Engineer: The target is tRNA pseudouridine synthase A from Spiroplasma: MYYYLFTIQYDGTDFCGWAKQKGQPTIQGELELAISRVARNSVFRVVGASKTDSGVHAFDQKAWIELNFQPNVEGFLKALNRSLPLGIQVTNVEEISKDFRVRNCKEKTYEYKINLGQNNVFENRFYYLPKKALDLDKLKESLGLFVGTHDFFNFSGLKTEEKEMIETLRTINSIESDLNDDIFKITFKAKGFIRYQIRMIIGACLAYSLDKIDLDKIKRVLNLEEDKMPFIANPEGLMLKKIKY

The starting nanobody, numbered sequentially like the target, is: EVQLLESGGGEVQPGGSLRLSCAASGFTFSSAHTSWYRQAPGKQREWVSTIGPGGRTHYAESVKGRFTISRDNAKNTLYLQMSSLRAEDTAVYYCAAKGVRSADSDFIYLSELNYWGQGTLVTVKP

Backbone model:
């Protein structure tokens, strides 16, 4: 068996996330179909570094790939990309050991983009365009609450029965923001995130910036004094930007 | 209330055509992933086709080249144009929506994110 690390970019707009689900258009599913078409009768396995949600994008997704043959890497890459939908591209393939742990990284970087100006029809798949004016000071203030170590169960899509099996105590290393050319960009850095975590954090902060909730509500939910935050930010603004090993 | 109402099913001869419709309400239609599934007698429900919010279409290998998925955002309606129909296409066809947003469309609420219609029967005569 031969082992490779794929770097994959995708426009997630029309896909139901990374993780293969029977009978749904997923990034992993399309990659596996492409491998099957290019390398008929091959035996292979695919493991992604991050499970991105429906509609979420990636610049730097990584995947561990097990093959029962040793391909010509450059030719294989080219053939795969010809077989993949235009919204998915493998940008790098490198040989790795069997023991490489694709999900054990030092840091992941996600970016969330909000367009505060006019809609750009050439870029609007890759940002959130709000329908109402946002209070950016409130947005920045509330984002600051999530830096550091917290139990993020109530800012996650995890069910109660999953809580016993998945670590919910997580550390967000930084949440930084900047505004350039009317694009407000929020950058999250952490070793890893729980299902929906980033989008639920942003959803709560957007709700605060729109006066739907107060800051004390966010604090109580984060302290596990109230049930899960009901808001999930739209996925089009979110991109997996970098995975550092 | 989210509703998905399929129509257009019926009986057809082999090689014939049908157009299925799915009228949607109670959510922001243009932002959802909308799909057709089918369930033949004695079989598990299987995916047929999906059209995403960006307009990209996806098809199961068994229907590729014969079926065309489309949508009309102004009418909140999903379509499946079926041609070159075969006996194996006989099934109840279901409309489904995923990534459903509230009517204000600034948020997706933490609730069931996948909704189903009640189905429409397509019978391809032997």

Analyst: All the structures and binding outcomes here are computed predictions, not measurements.

Engineer: Any predicted binding penalty from Y109L?

Analyst: None to speak of, and no bonus either, so the starting design remains the running best. In the binder's CDR3, Tyr109 rests against target Phe231, and leucine does the same. A medium-sized hydrophobic side chain seems sufficient for that contact.

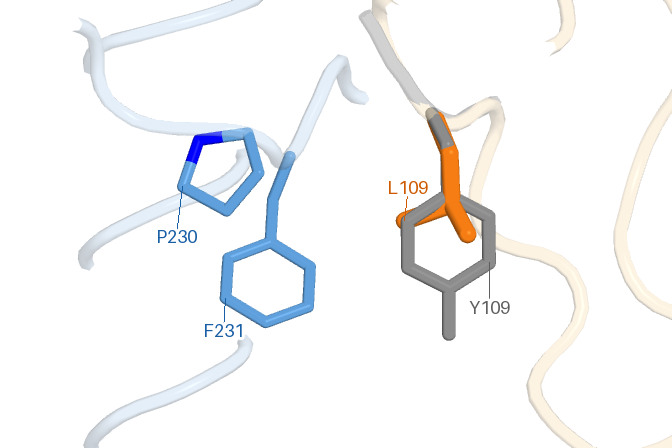
Y109L beside target Pro230 and Phe231, with the old side chain gray, the new one orange and target residues blue. Each close-up shows one of several predicted models, with close polar atoms joined by dashes; the discussion ignores those that don't recur across predictions.

Engineer: Evaluate H58F: better binder, worse binder, or equivalent?

Analyst: A far better binder, as predicted, and the new running best. His58 in CDR2 hydrogen-bonds to the backbone of target Asp14 and lies against Phe15 and Pro25. Phenylalanine gives up the bond but packs against all of those residues. This largely nonpolar patch probably rewards a hydrophobic ring more than a polar one.

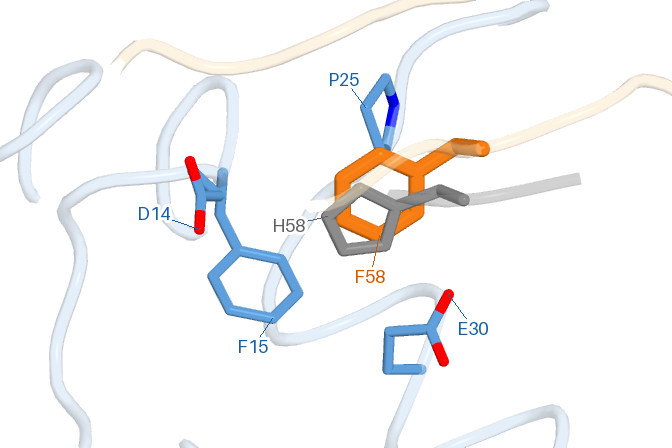
H58F with target Asp14, Phe15, Pro25 and Glu30.

Engineer: What is the expected binding outcome of K98E?

Analyst: Probably improved binding, so it is carried forward. Lys98 in CDR3 hydrogen-bonds to target Gln24, whereas glutamate only grazes Cys16, Gln24 and Ser54. The binder's framework Trp47 gains contact with Gln24. Removing a long, positive side chain may let this region fit together more closely.

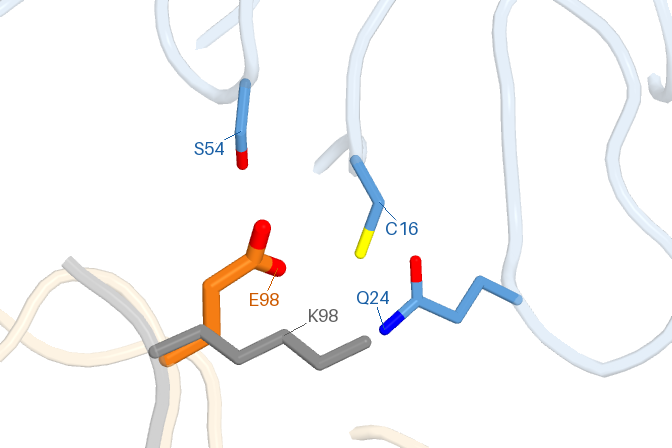
K98E near target Cys16, Gln24 and Ser54.

Engineer: Does the G52N variant outperform the running best at binding?

Analyst: No, it is predicted to underperform badly, and Gly52 stays. This CDR2 glycine just brushes target Asp14. The asparagine variant has no reliably modelled arrangement, so contacts cannot explain the loss. The loop may need glycine's small size or backbone freedom.

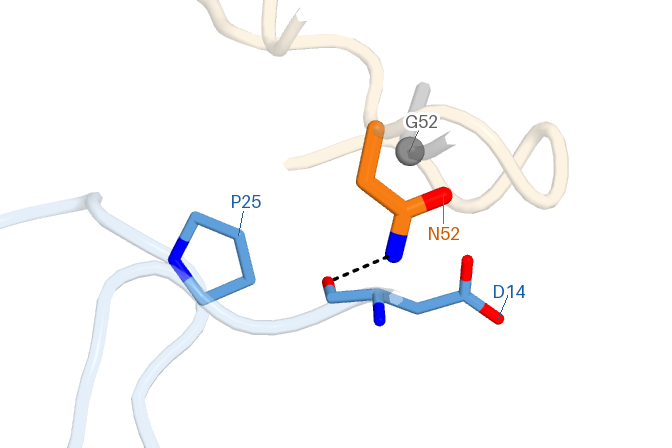
G52N with target Asp14 and Pro25.

Engineer: Identify the impact of F107Y on binding strength.

Analyst: Predicted strength decreases sharply, so Phe107 is kept. This CDR3 ring nestles among target Gly203, Leu206, Ala207, Leu210, Lys212 and Phe231. Tyrosine retains only Ala207 and Phe231. Its hydroxyl probably lacks room or a bonding partner in this mostly hydrophobic pocket, keeping the ring from seating fully.

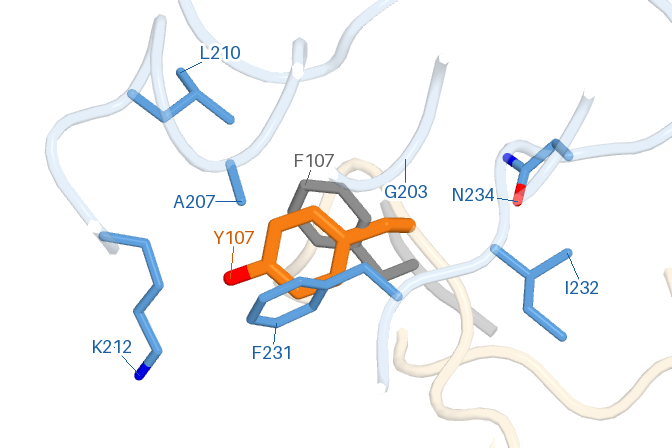
F107Y among target Gly203, Ala207, Leu210, Lys212 and Phe231.

Engineer: Does R101Y disrupt the binder's association with the target?

Analyst: Yes, modelled association is severely disrupted, and the substitution is dropped. Arg101 in CDR3 lies against target Asn234 and forms a salt bridge with Glu236. Tyrosine contacts Asn234 and Pro235 but has no charge to pair with Glu236. Binder Asp106 also loses its hydrogen bond and packing with target Tyr128, so the cost may extend beyond the salt bridge.

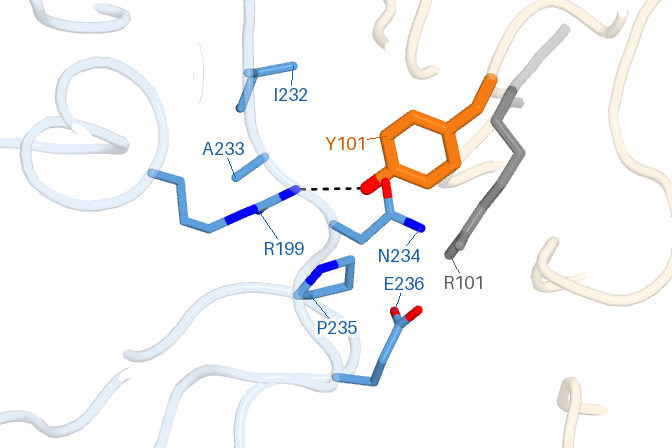
R101Y beside target Asn234, Pro235 and Glu236.

Engineer: Any binding penalty from Y109W?

Analyst: Yes, a predicted penalty, so Tyr109 stays. Tryptophan keeps the contact with target Phe231 and adds Pro230, but neighbouring binder Ile108 stops packing against target Ile232. The larger ring may gain its extra contact by shifting the loop.

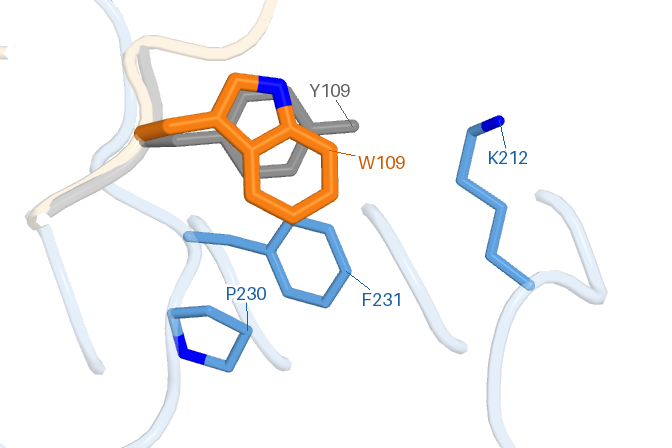
Y109W with target Lys212, Pro230 and Phe231.

Engineer: Is the E98R variant a better, worse or equivalent binder?

Analyst: A worse binder in the prediction, so Glu98 remains. Arginine leans on target Gln24, which glutamate only skims, while binder Trp47 loses contact with target Gln24 and Pro25. Both lysine and arginine rank below glutamate, suggesting that long, positive side chains here interfere with the framework's packing.

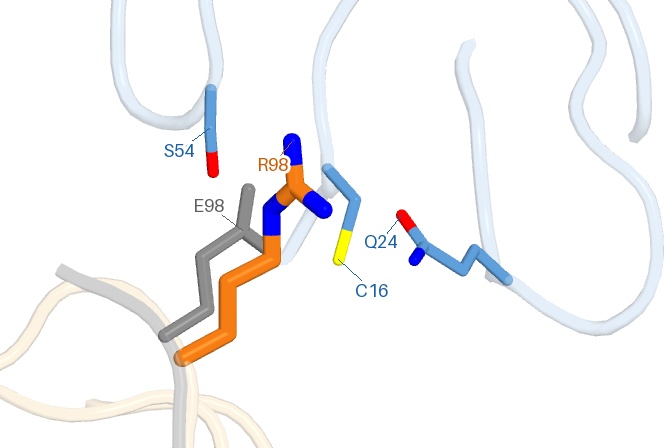
E98R near target Cys16, Gln24 and Ser54.

Engineer: What binding outcome is expected from P53S?

Analyst: Probably diminished binding, and Pro53 is retained. This CDR2 proline sits against target Thr13, and serine trades that packing for a hydrogen bond to the Thr13 backbone. Binder His33 and Arg56 gain hydrogen bonds too, so the contacts alone do not explain the decline. Proline's rigid ring may help hold the loop in shape.

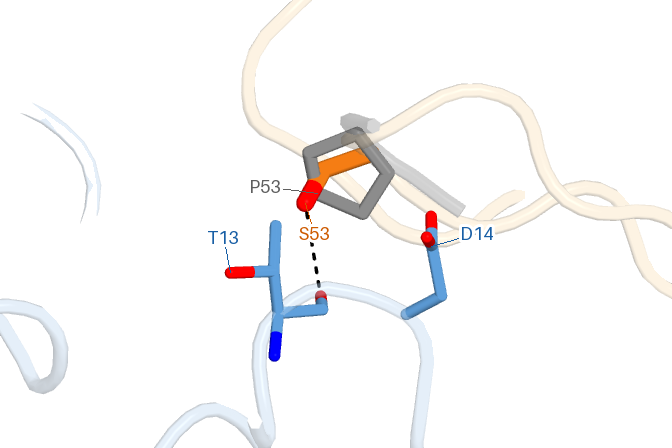
P53S beside target Thr13 and Asp14.

Engineer: Does F29L outperform the running best?

Analyst: Yes, it is predicted to outperform, and it joins H58F and K98E in the running best. Neither phenylalanine nor leucine at this CDR1 position touches the target consistently. Elsewhere, binder His33 gains packing with target Ser54, and binder Phe58 loses contact with target Glu30. The benefit may come indirectly through loop packing, though the contacts do not settle it.

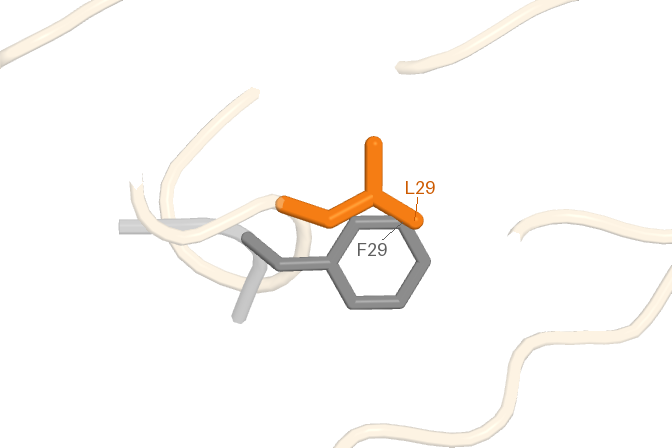
F29L, with no target residue close enough to be drawn.

Engineer: How does Y109P affect binding strength?

Analyst: Computed strength decreases, so the running best stands. Proline loses tyrosine's contact with target Phe231 and scarcely reaches Pro230. Binder Phe107 also loses contact with target Gly203 and Leu206. Proline's backbone constraint may distort this stretch of CDR3, loosening the nearby ring in its pocket.

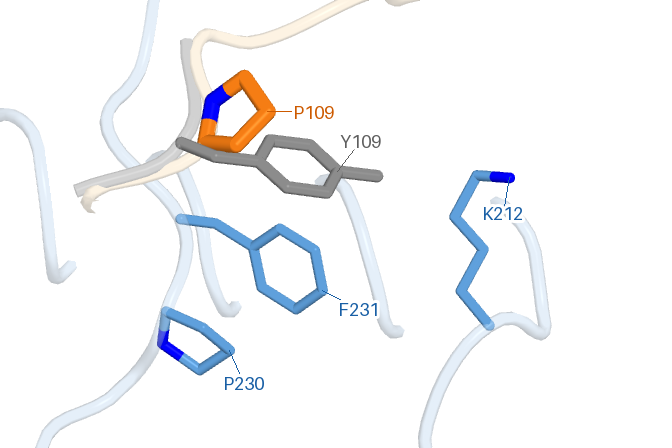
Y109P with target Lys212, Pro230 and Phe231.

Engineer: Does I108R disrupt association with the target?

Analyst: Yes, association is predicted to suffer, and Ile108 stays. This CDR3 isoleucine packs against target Ile232, and their backbones share a hydrogen bond. Arginine keeps that bond, adds one to Asn234 and contacts Pro235, but it gives up the Ile232 packing and approaches the positive target Arg199. Binder Phe107 again loses Gly203 and Leu206. Charge repulsion and poorer hydrophobic packing probably outweigh the gains.

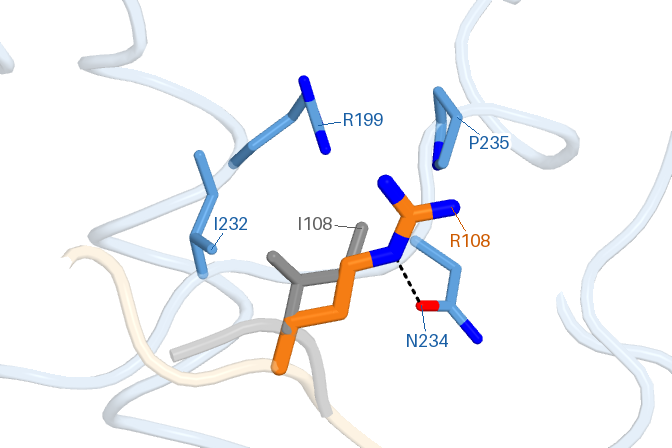
I108R among target Arg199, Ile232, Asn234 and Pro235.

Engineer: Any binding penalty from P53I?

Analyst: Yes, a penalty is predicted, so proline remains. Isoleucine preserves the packing against target Thr13 and adds a hydrogen bond from its backbone to Asp14. At target Ser54, binder His33 swaps packing for a hydrogen bond, and binder Glu98 loses the bond it makes in the running best. Since serine also falls short, proline's backbone geometry probably matters beyond simply touching Thr13.

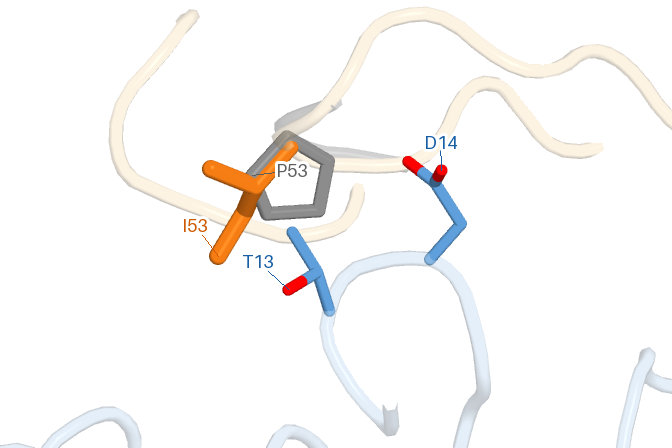
P53I beside target Thr13 and Asp14.

Engineer: Evaluate L113F: better, worse or equivalent?

Analyst: Worse in predicted binding, so Leu113 is kept. This CDR3 leucine rests on target Tyr196. Phenylalanine holds that contact and reaches Ile232, but the binder's framework Tyr37 loses packing with target Gln24. The extra bulk may alter how the binder sits.

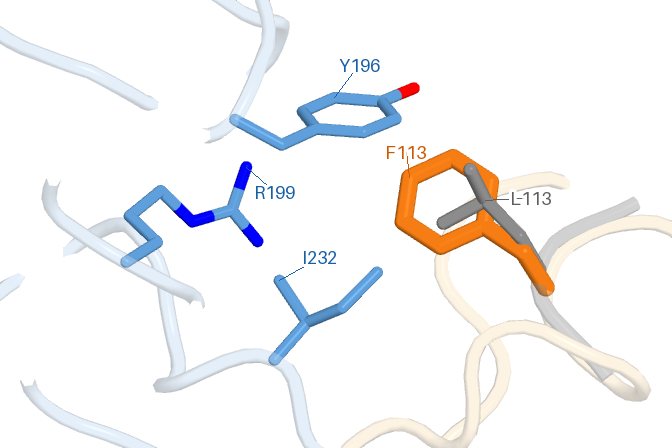
L113F near target Tyr196, Arg199 and Ile232.

Engineer: What is the expected binding outcome of Y109D?

Analyst: Probably diminished binding, and Tyr109 stays. Aspartate loses the packing against target Phe231 and makes only glancing contact with Pro230. A short, charged side chain seems poorly suited to a nonpolar surface that tyrosine or leucine can cover.

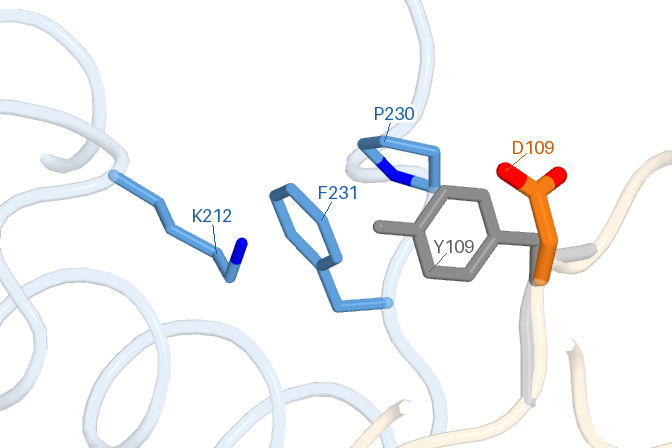
Y109D with target Lys212, Pro230 and Phe231.

Engineer: Which design ranks highest across the trials?

Analyst: The F29L/H58F/K98E variant, which has a confidently modelled interface and is predicted to bind far better than the start. Its sequence is: EVQLLESGGGEVQPGGSLRLSCAASGFTLSSAHTSWYRQAPGKQREWVSTIGPGGRTFYAESVKGRFTISRDNAKNTLYLQMSSLRAEDTAVYYCAAEGVRSADSDFIYLSELNYWGQGTLVTVKP

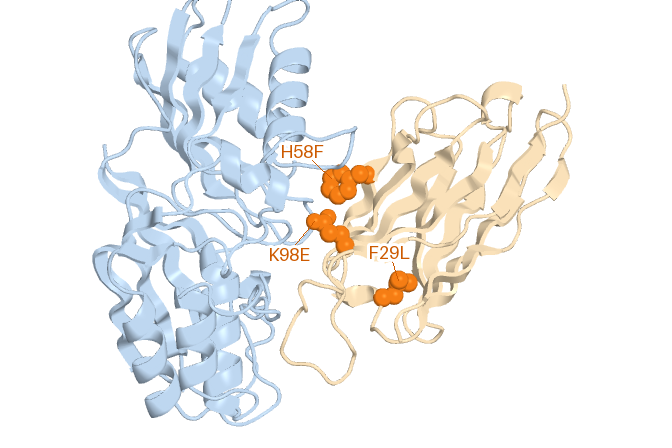
The whole final complex, with the target pale blue, the binder pale orange and the F29L/H58F/K98E side chains as orange spheres.

Engineer: What does this target want from a binder?

Analyst: Around target Thr13 to Cys16 and Gly23 to Pro25, the predictions favor a hydrophobic ring at binder position 58, with Gly52 and Pro53 preserved in CDR2. Binder His33, Tyr37 and the backbones of Gly54 and Gly55 supply hydrogen bonds, and Trp47 adds packing, though no trial varies them. Glutamate is preferred to lysine or arginine at binder position 98, near target Ser54, and leucine to phenylalanine at position 29, away from direct contact.

Further along CDR3, they favor Phe107 in the pocket by target Leu206 and Phe231, a positive Arg101 opposite target Glu236, and a hydrophobic Ile108 against target Ile232. Binder position 109 takes tyrosine or leucine, and Leu113 suits target Tyr196. Binder Asp106 and Leu110, also unvaried, add hydrogen bonds and packing.

The predictions argue most strongly against asparagine at binder position 52, a ring hydroxyl at 107 and trading Arg101 for tyrosine. They also disfavor arginine near target Arg199, proline or aspartate at 109, and extra bulk at 109 or 113, even when the larger side chain touches more of the target.